Substitutions in a nanobody directed at a SPOR domain-containing protein

The starting design was a 113-residue nanobody (VHH), modelled against a largely helical surface of a SPOR domain-containing protein from Gammaproteobacteria.

Target sequence: MDTQVLAKLLHDAGCNPRSYSIGSDRGASDAFCLVRHGPQWRVFYTERGQAEPPEYVSKDEDQACRYFLQLILELPHNHCVGFFRSQARAEQLYAELHAAGLNPTQDRIPYGGPDDPRFRVFVSGPAIFGARELLGTLPREEA

Starting nanobody: DVQLQASGGGSVQAGGSLRLSCVASQNIQSFLMLGWYRQVPGSQRERVALILGEYILYAGSVEGRFTISRDNAKNSIYLQMNNLKPEDSAVYYCRAQNYREYWGQGTQVTVSS

A model of the two together, with the target as the first chain:
Amino acid sequence: MDTQVLAKLLHDAGCNPRSYSIGSDRGASDAFCLVRHGPQWRVFYTERGQAEPPEYVSKDEDQACRYFLQLILELPHNHCVGFFRSQARAEQLYAELHAAGLNPTQDRIPYGGPDDPRFRVFVSGPAIFGARELLGTLPREEA
Amino acid sequence: DVQLQASGGGSVQAGGSLRLSCVASQNIQSFLMLGWYRQVPGSQRERVALILGEYILYAGSVEGRFTISRDNAKNSIYLQMNNLKPEDSAVYYCRAQNYREYWGQGTQVTVSS
């Protein structure tokens, strides 16, 4: 397994690309990274743009890719599929996804302040592919 | 729509073996991910074994003792469980996933000392 195969497997498994980075930690925030540094492959977490000490190091690309595959597959992989000012529109999208068996979740964030919230809808893992097939381009937002 | 029927659970003494089976209502060749999970009451469901494309992954606690396999002609997924331990006692669920996930109804495995 090389990094190209790894990237395809993680994508096809419905992993959220915001949760990981392969080949570079540039611009990564709150994500696990797999990066080559000299002869070594290093796995480490970034938080707010600051890299933590590597939790895994190997000179063998296949071993590092297999470690990273298992690590990323254990994450929850929430995908935002709706981002609305209207609670009613978020609830409507949630109901459509729920009826399709895609097990959605939803939340409310104070995005523009306590009186200007946003209502978000999520699906997890490979449900993102079912959501796109059913609904077309995602995420859905206020027109 | 895909239906999964799990079977093969039962009671066995520690050191014994069981073979779980899961029959799908459709061809399993189209699924990216096929797996077995287990759950003890009060805990989250945990991955035991997974087929992902050409790759097979095991939980560390079962590696070397459990073997996942598939039979495309029978639309079936198997879990051979050898050298069973009391901590392997759980409800075992099969899973098949493409852009939707499908779960079997579960089969109880009980391992006594």

Numbering runs sequentially along each chain, without an antibody scheme. All structures and binding effects were computed, not measured.

In the nanobody's CDR2, Leu52, Tyr55 and Leu57 covered a patch formed by target Met1, Val5, Leu9, Arg66, Leu69 and Gln70. In CDR1, Leu32 and Met33 rested on target Asp12 and Ala13. In CDR3, Gln97 lay against target Pro126, and Arg100 hydrogen-bonded to the backbone of target Ala100. Framework Arg47 formed a salt bridge with target Glu74. Each variant was compared with the template, the best design up to that point.

The first variant combined L50I and Y55G in CDR2. Leu50 had grazed target Leu73, while Tyr55 had lain across target Met1, Val5, Leu9 and Arg66. Predicted binding went down sharply. The variant could not be placed on the target with confidence. Removing a broad aromatic contact was the likelier cause, although L50I may have contributed.

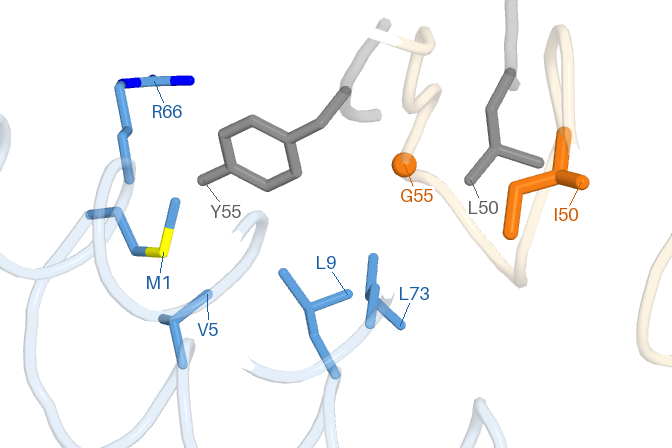
Y55G and L50I near target Met1, Val5, Leu9, Arg66 and Leu73, with old side chains in gray, new ones in orange and target residues in blue. The close-ups each come from a single predicted structure, whose polar contacts are dashed; the text follows the consensus of the predictions, so the two can differ.

M33Q replaced the CDR1 methionine that rested on target Ala13. Relative to the template, it did essentially nothing to predicted binding. Gln33 only brushed target Ala13 and Pro126, suggesting that the methionine's hydrophobic contact had been worth little. The template was kept.

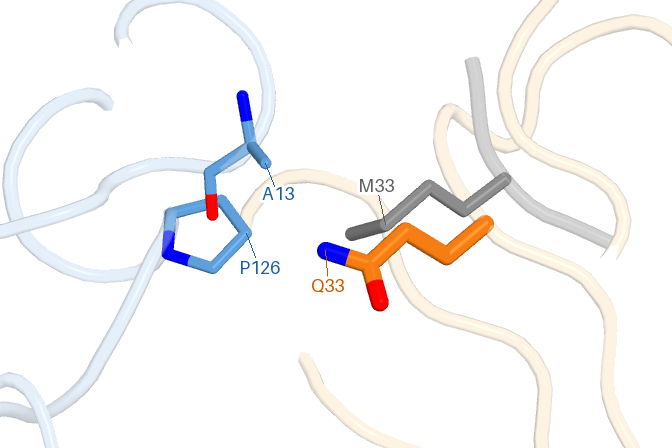
M33Q beside target Ala13 and Pro126.

Q29S and R100G came together. Gln29 in CDR1 had no persistent target contact, and Arg100 had bonded to the backbone of target Ala100. Applied to the template, the pair was predicted to favor binding, and both were carried forward. Ser29 also stayed clear of the target, and Gly100 just reached target Gly101. The contacts did not explain the gain, though glycine may have let CDR3 settle more easily beside the target loop.

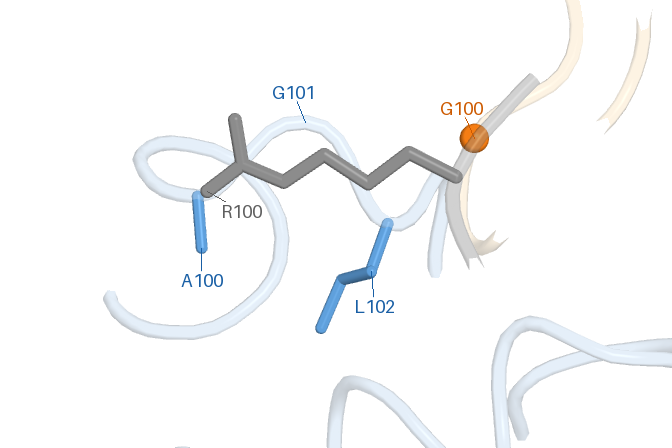
R100G beside target Ala100, Gly101 and Leu102.

The next variant carried G53S and Y58I in CDR2, where Gly53 had no lasting contact and Tyr58 skimmed target Gln70. The modelling suggested it might well bind more tightly than the template, and it became the new template. Ser53 lightly touched target Leu9, Ile58 still skimmed Gln70, and binder Glu101 gained a backbone hydrogen bond to target Asn103. Replacing a flexible glycine may have steadied CDR2, but this variant could not separate the two substitutions.

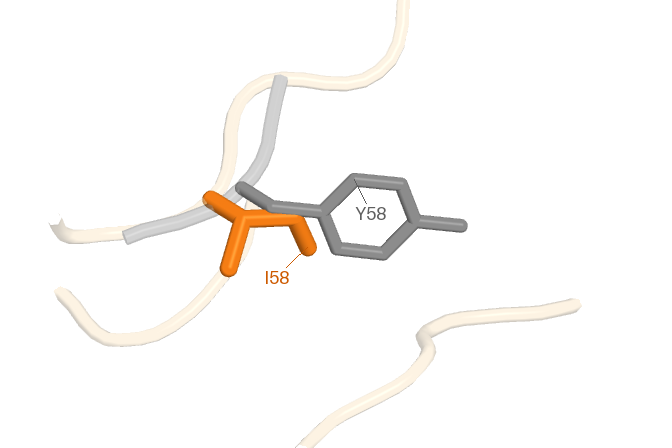
Y58I, with no target residue near enough to be drawn.

L32Y was paired with G100S. Leu32 now lay against target Asp12 and Pro126, and Gly100 brushed the target loop from Gly101 to Asn103. The computed outcome was strongly negative for binding. Ser100 bonded to the backbone of target Gly101, but Tyr32 kept only slight contact with Asp12. Binder Met33 lost target Pro126, and the Glu101 bond to target Asn103 disappeared. Either larger side chain could have shifted the loops.

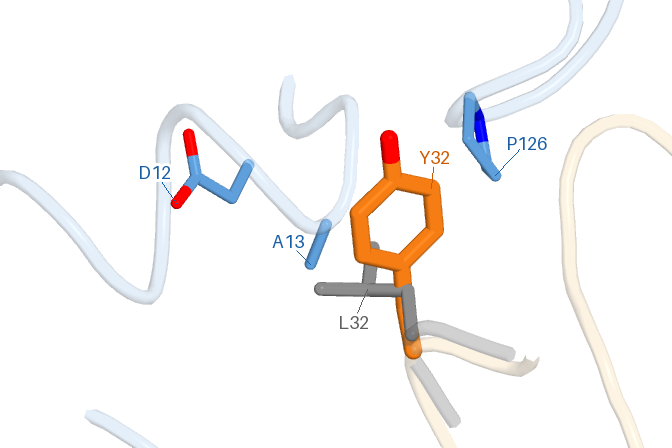
L32Y among target Asp12, Ala13 and Pro126.

I58Y restored the original tyrosine where Ile58 skimmed target Gln70. Predicted binding stayed about level, and the template kept its isoleucine. Tyr58 made a backbone hydrogen bond to Gln70, with no evident benefit. Since undoing Y58I mattered so little, the earlier gain probably came from G53S.

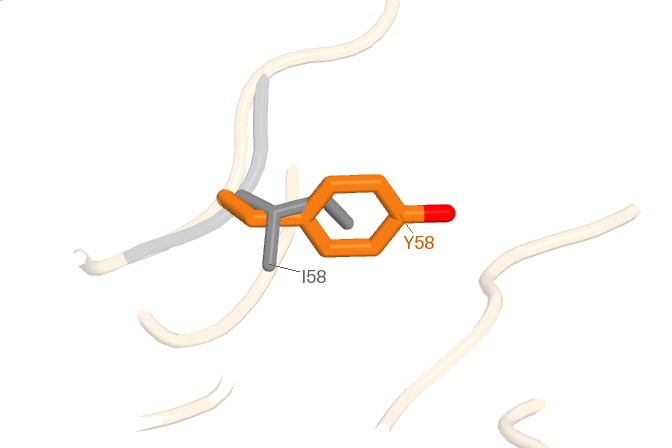
I58Y, with no target residue within drawing range.

I58L and Y99S were applied together. Ile58 had only its marginal contact with target Gln70. Tyr99 in CDR3 lay along target Phe129, Gly130 and Glu133, hydrogen-bonded to Glu133, and made a backbone-to-backbone bond with Ala127. The variant reduced predicted binding. Leu58 behaved like isoleucine, whereas Ser99 merely grazed target Pro126 and Phe129. Binder Tyr55 and Gln97 gained contacts, but Leu32 and Met33 left target Pro126 and the bond to Asn103 was lost. Losing the ring at 99 seemed the main cost.

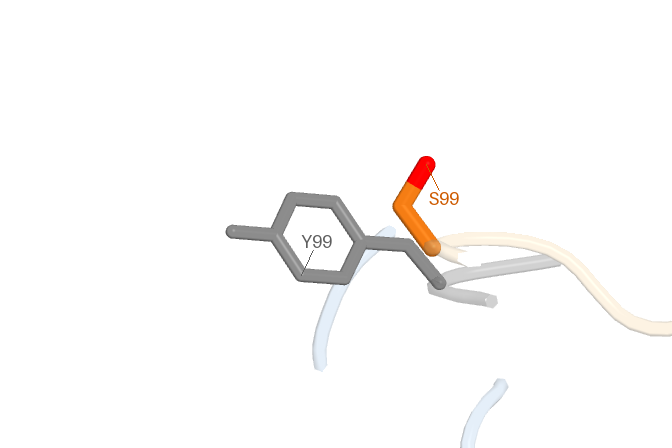
Y99S, with the old binder laid onto the new pose and no target residue close enough to be drawn.

G100F put an aromatic ring where glycine had brushed target Gly101, Leu102 and Asn103. It was predicted to disfavor binding. Phe100 settled against target Leu102, but binder Leu32 lost target Pro126 and binder Glu101 lost its bond to Asn103. Bulk here apparently bought a local contact at the expense of the surrounding fit.

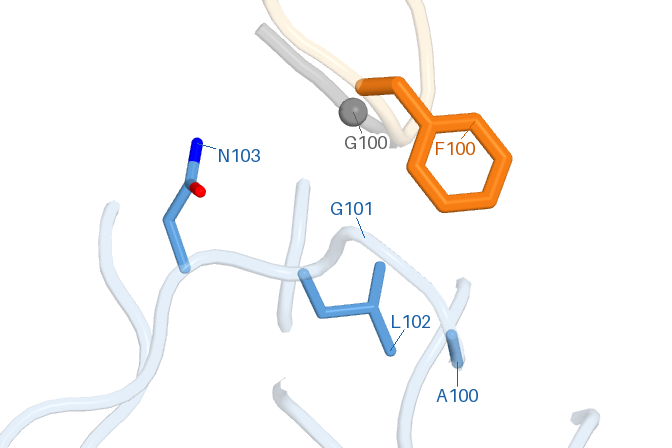
G100F beside the target stretch from Ala100 to Asn103.

Y99M changed only the tyrosine that lay along target Phe129, Gly130 and Glu133 and bonded to Ala127. By the prediction, this variant might well bind less tightly than the template. Met99 retained only Phe129, and the rest of the interface rearranged as it had with serine. A flexible hydrophobic chain seemed a poor substitute for a flat ring.

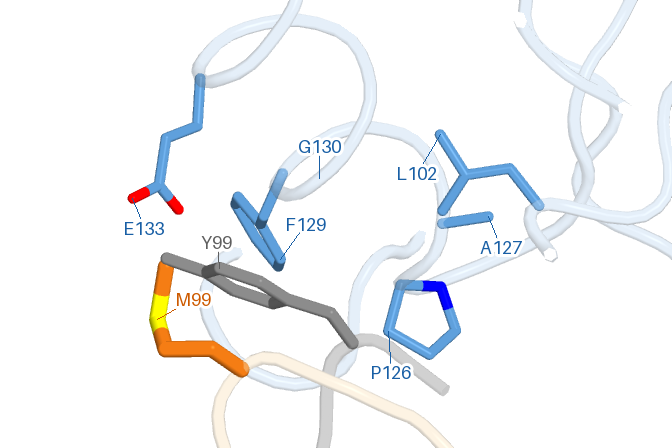
Y99M near target Pro126, Ala127, Phe129, Gly130 and Glu133.

L52Y enlarged the CDR2 leucine that sat against target Leu9 and Leu69. The computed outcome was positive for binding, and the substitution joined the template. Tyr52 kept both contacts, extended to target Ala13, and hydrogen-bonded to the backbone of Leu9 and Ala13. Binder Tyr55 gained target Arg66 and Tyr99 gained Pro126, while Leu32 left Asp12 and Met33 left Pro126. Tyrosine probably suited the site because its ring covered nonpolar side chains while its hydroxyl could reach exposed backbone.

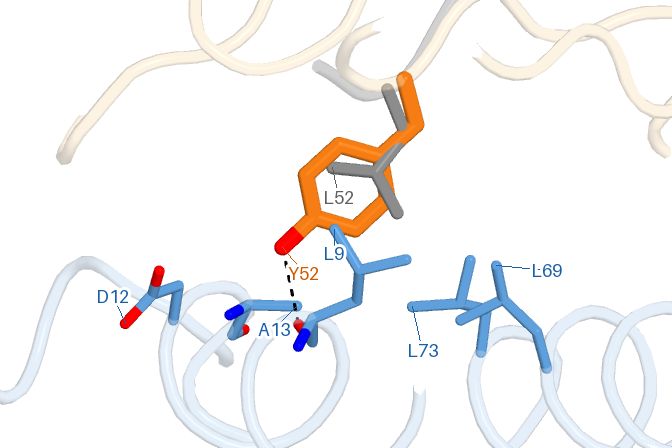
L52Y among target Leu9, Asp12, Ala13, Leu69 and Leu73.

Y52R and Y99N replaced two tyrosines at once. Tyr52 had engaged target Leu9, Ala13 and Leu69, and Tyr99 the target surface from Pro126 to Glu133. Predicted binding fell steeply. No reliable bound arrangement emerged. A charge among leucines and a short amide in place of a ring were both plausible liabilities, and their shares could not be separated.

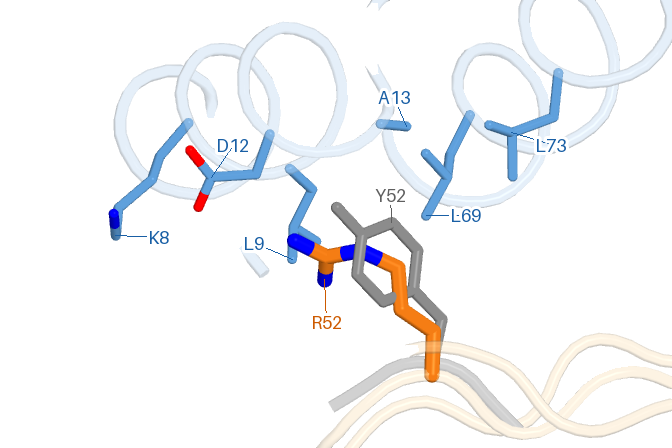
Y52R near target Lys8, Leu9, Asp12, Ala13 and Leu69, with the variant laid onto the earlier design's pose.

S53E was combined with I58Y, at positions that lightly touched target Leu9 and Gln70, respectively. The pair made essentially no difference to predicted binding and was not adopted. Glu53 lay against Leu9 and formed a salt bridge with target Lys8, but also approached the negatively charged Asp12, so attraction and repulsion may have cancelled. Tyr58 again made its backbone bond to Gln70, and binder Met33 gained target Leu73.

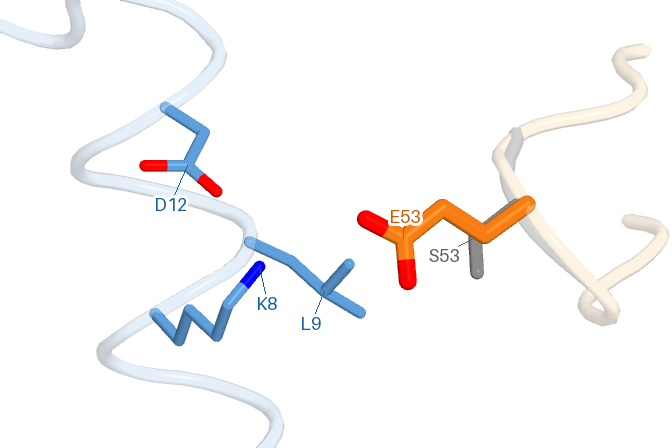
S53E beside target Lys8, Leu9 and Asp12.

Y99I placed a branched aliphatic residue where tyrosine covered target Pro126, Phe129, Gly130 and Glu133 and bonded to Ala127. On this template, it disfavored binding in the model. Ile99 rested only on Gly130, and the hydrogen bonds to Ala127 and Glu133 were gone. As with methionine, hydrophobicity without the ring's shape appeared insufficient.

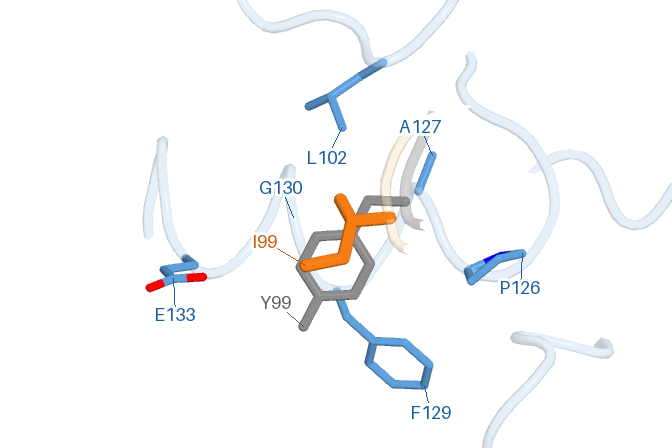
Y99I near target Pro126, Ala127, Phe129, Gly130 and Glu133.

L32Y was next paired with Y55L. Leu32 had rested on target Pro126, and Tyr55 on target Met1, Val5, Leu9 and Arg66. This variant was expected to bind far less tightly than the template. Tyr32 kept Pro126, but Leu55 made only glancing contacts. Binder Tyr37 picked up target Glu74, while Gln97 left Pro126 and Tyr99 traded Ala127 and Phe129 for target Leu102. The whole binder seemed to have shifted, perhaps for want of the ring at 55, though L32Y could also have been responsible.

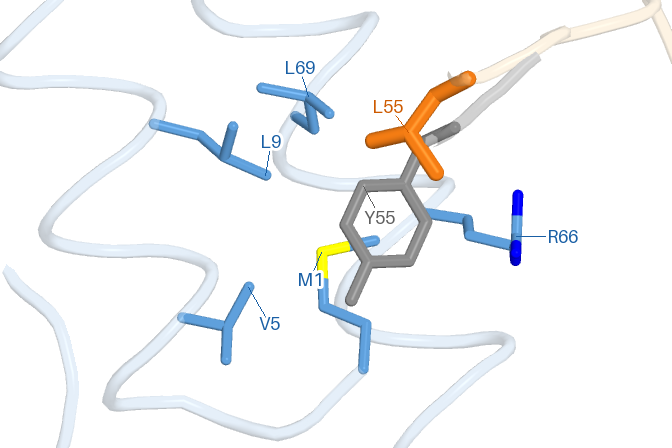
Y55L among target Met1, Val5, Leu9, Arg66 and Leu69.

Y99W was combined with Y102Q in CDR3. Tyr99 had spanned the target surface from Pro126 to Glu133, and binder Tyr102 had just reached target Gly101. The computed outcome was flat for binding, so the template stood. Trp99 preserved the tyrosine's packing and the backbone bond with Ala127, but not the hydrogen bond to Glu133. Gln102 had no persistent contact. This suggested that the aromatic face at 99 mattered more than the hydroxyl.

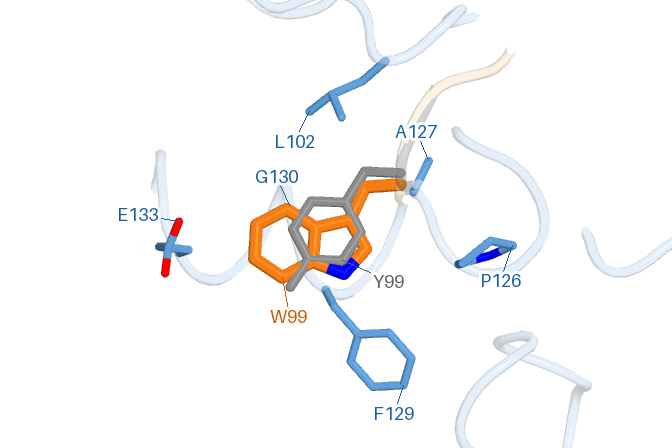
Y99W near target Pro126, Ala127, Phe129, Gly130 and Glu133.

The best design overall was the template that arose with L52Y, which also carried Q29S, G53S, Y58I and R100G. Its interface was modelled with confidence, and its predicted binding was far better than that of the starting design.

Final nanobody: DVQLQASGGGSVQAGGSLRLSCVASQNISSFLMLGWYRQVPGSQRERVALIYSEYILIAGSVEGRFTISRDNAKNSIYLQMNNLKPEDSAVYYCRAQNYGEYWGQGTQVTVSS

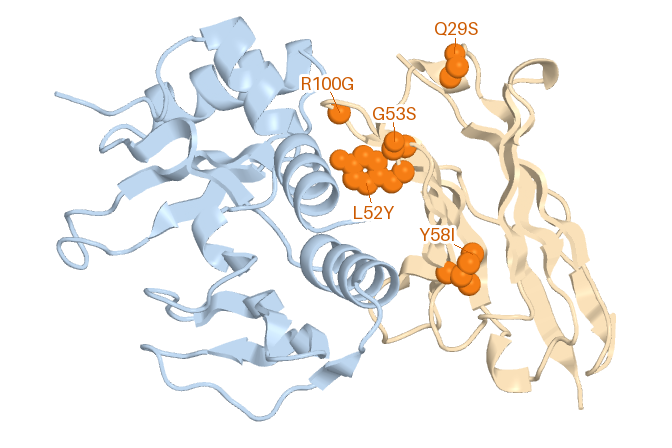
The whole final complex, with the target in pale blue, the binder in pale orange and the side chains that differ from the start as orange spheres.

For this target, the predictions favored aromatic side chains at binder positions 52, 55 and 99. Tyrosine at 52 joined packing against target Leu9, Ala13 and Leu69 with hydrogen bonds to the backbone. Position 99 called for tyrosine, or perhaps tryptophan, over target Pro126, Phe129, Gly130 and Glu133. Tyr55 covered target Met1, Val5, Leu9 and Arg66, although its importance was inferred only from paired substitutions. Support came from binder Leu32 and Gln97 at target Pro126, Leu57 at Leu69 and Gln70, Glu101 at Asn103, and the Arg47 salt bridge to Glu74.

The predictions also leaned toward glycine at binder position 100 and serine or glutamate over glycine at 53, while positions 33, 58 and 102 tolerated the changes examined without clear sign of harm. They argued against non-aromatic residues at 99 and a bulky ring at 100. Smaller residues at 55, arginine at 52 and tyrosine at 32 appeared only in double variants with much weaker predicted binding, so they remained suspect without being individually at fault for certain.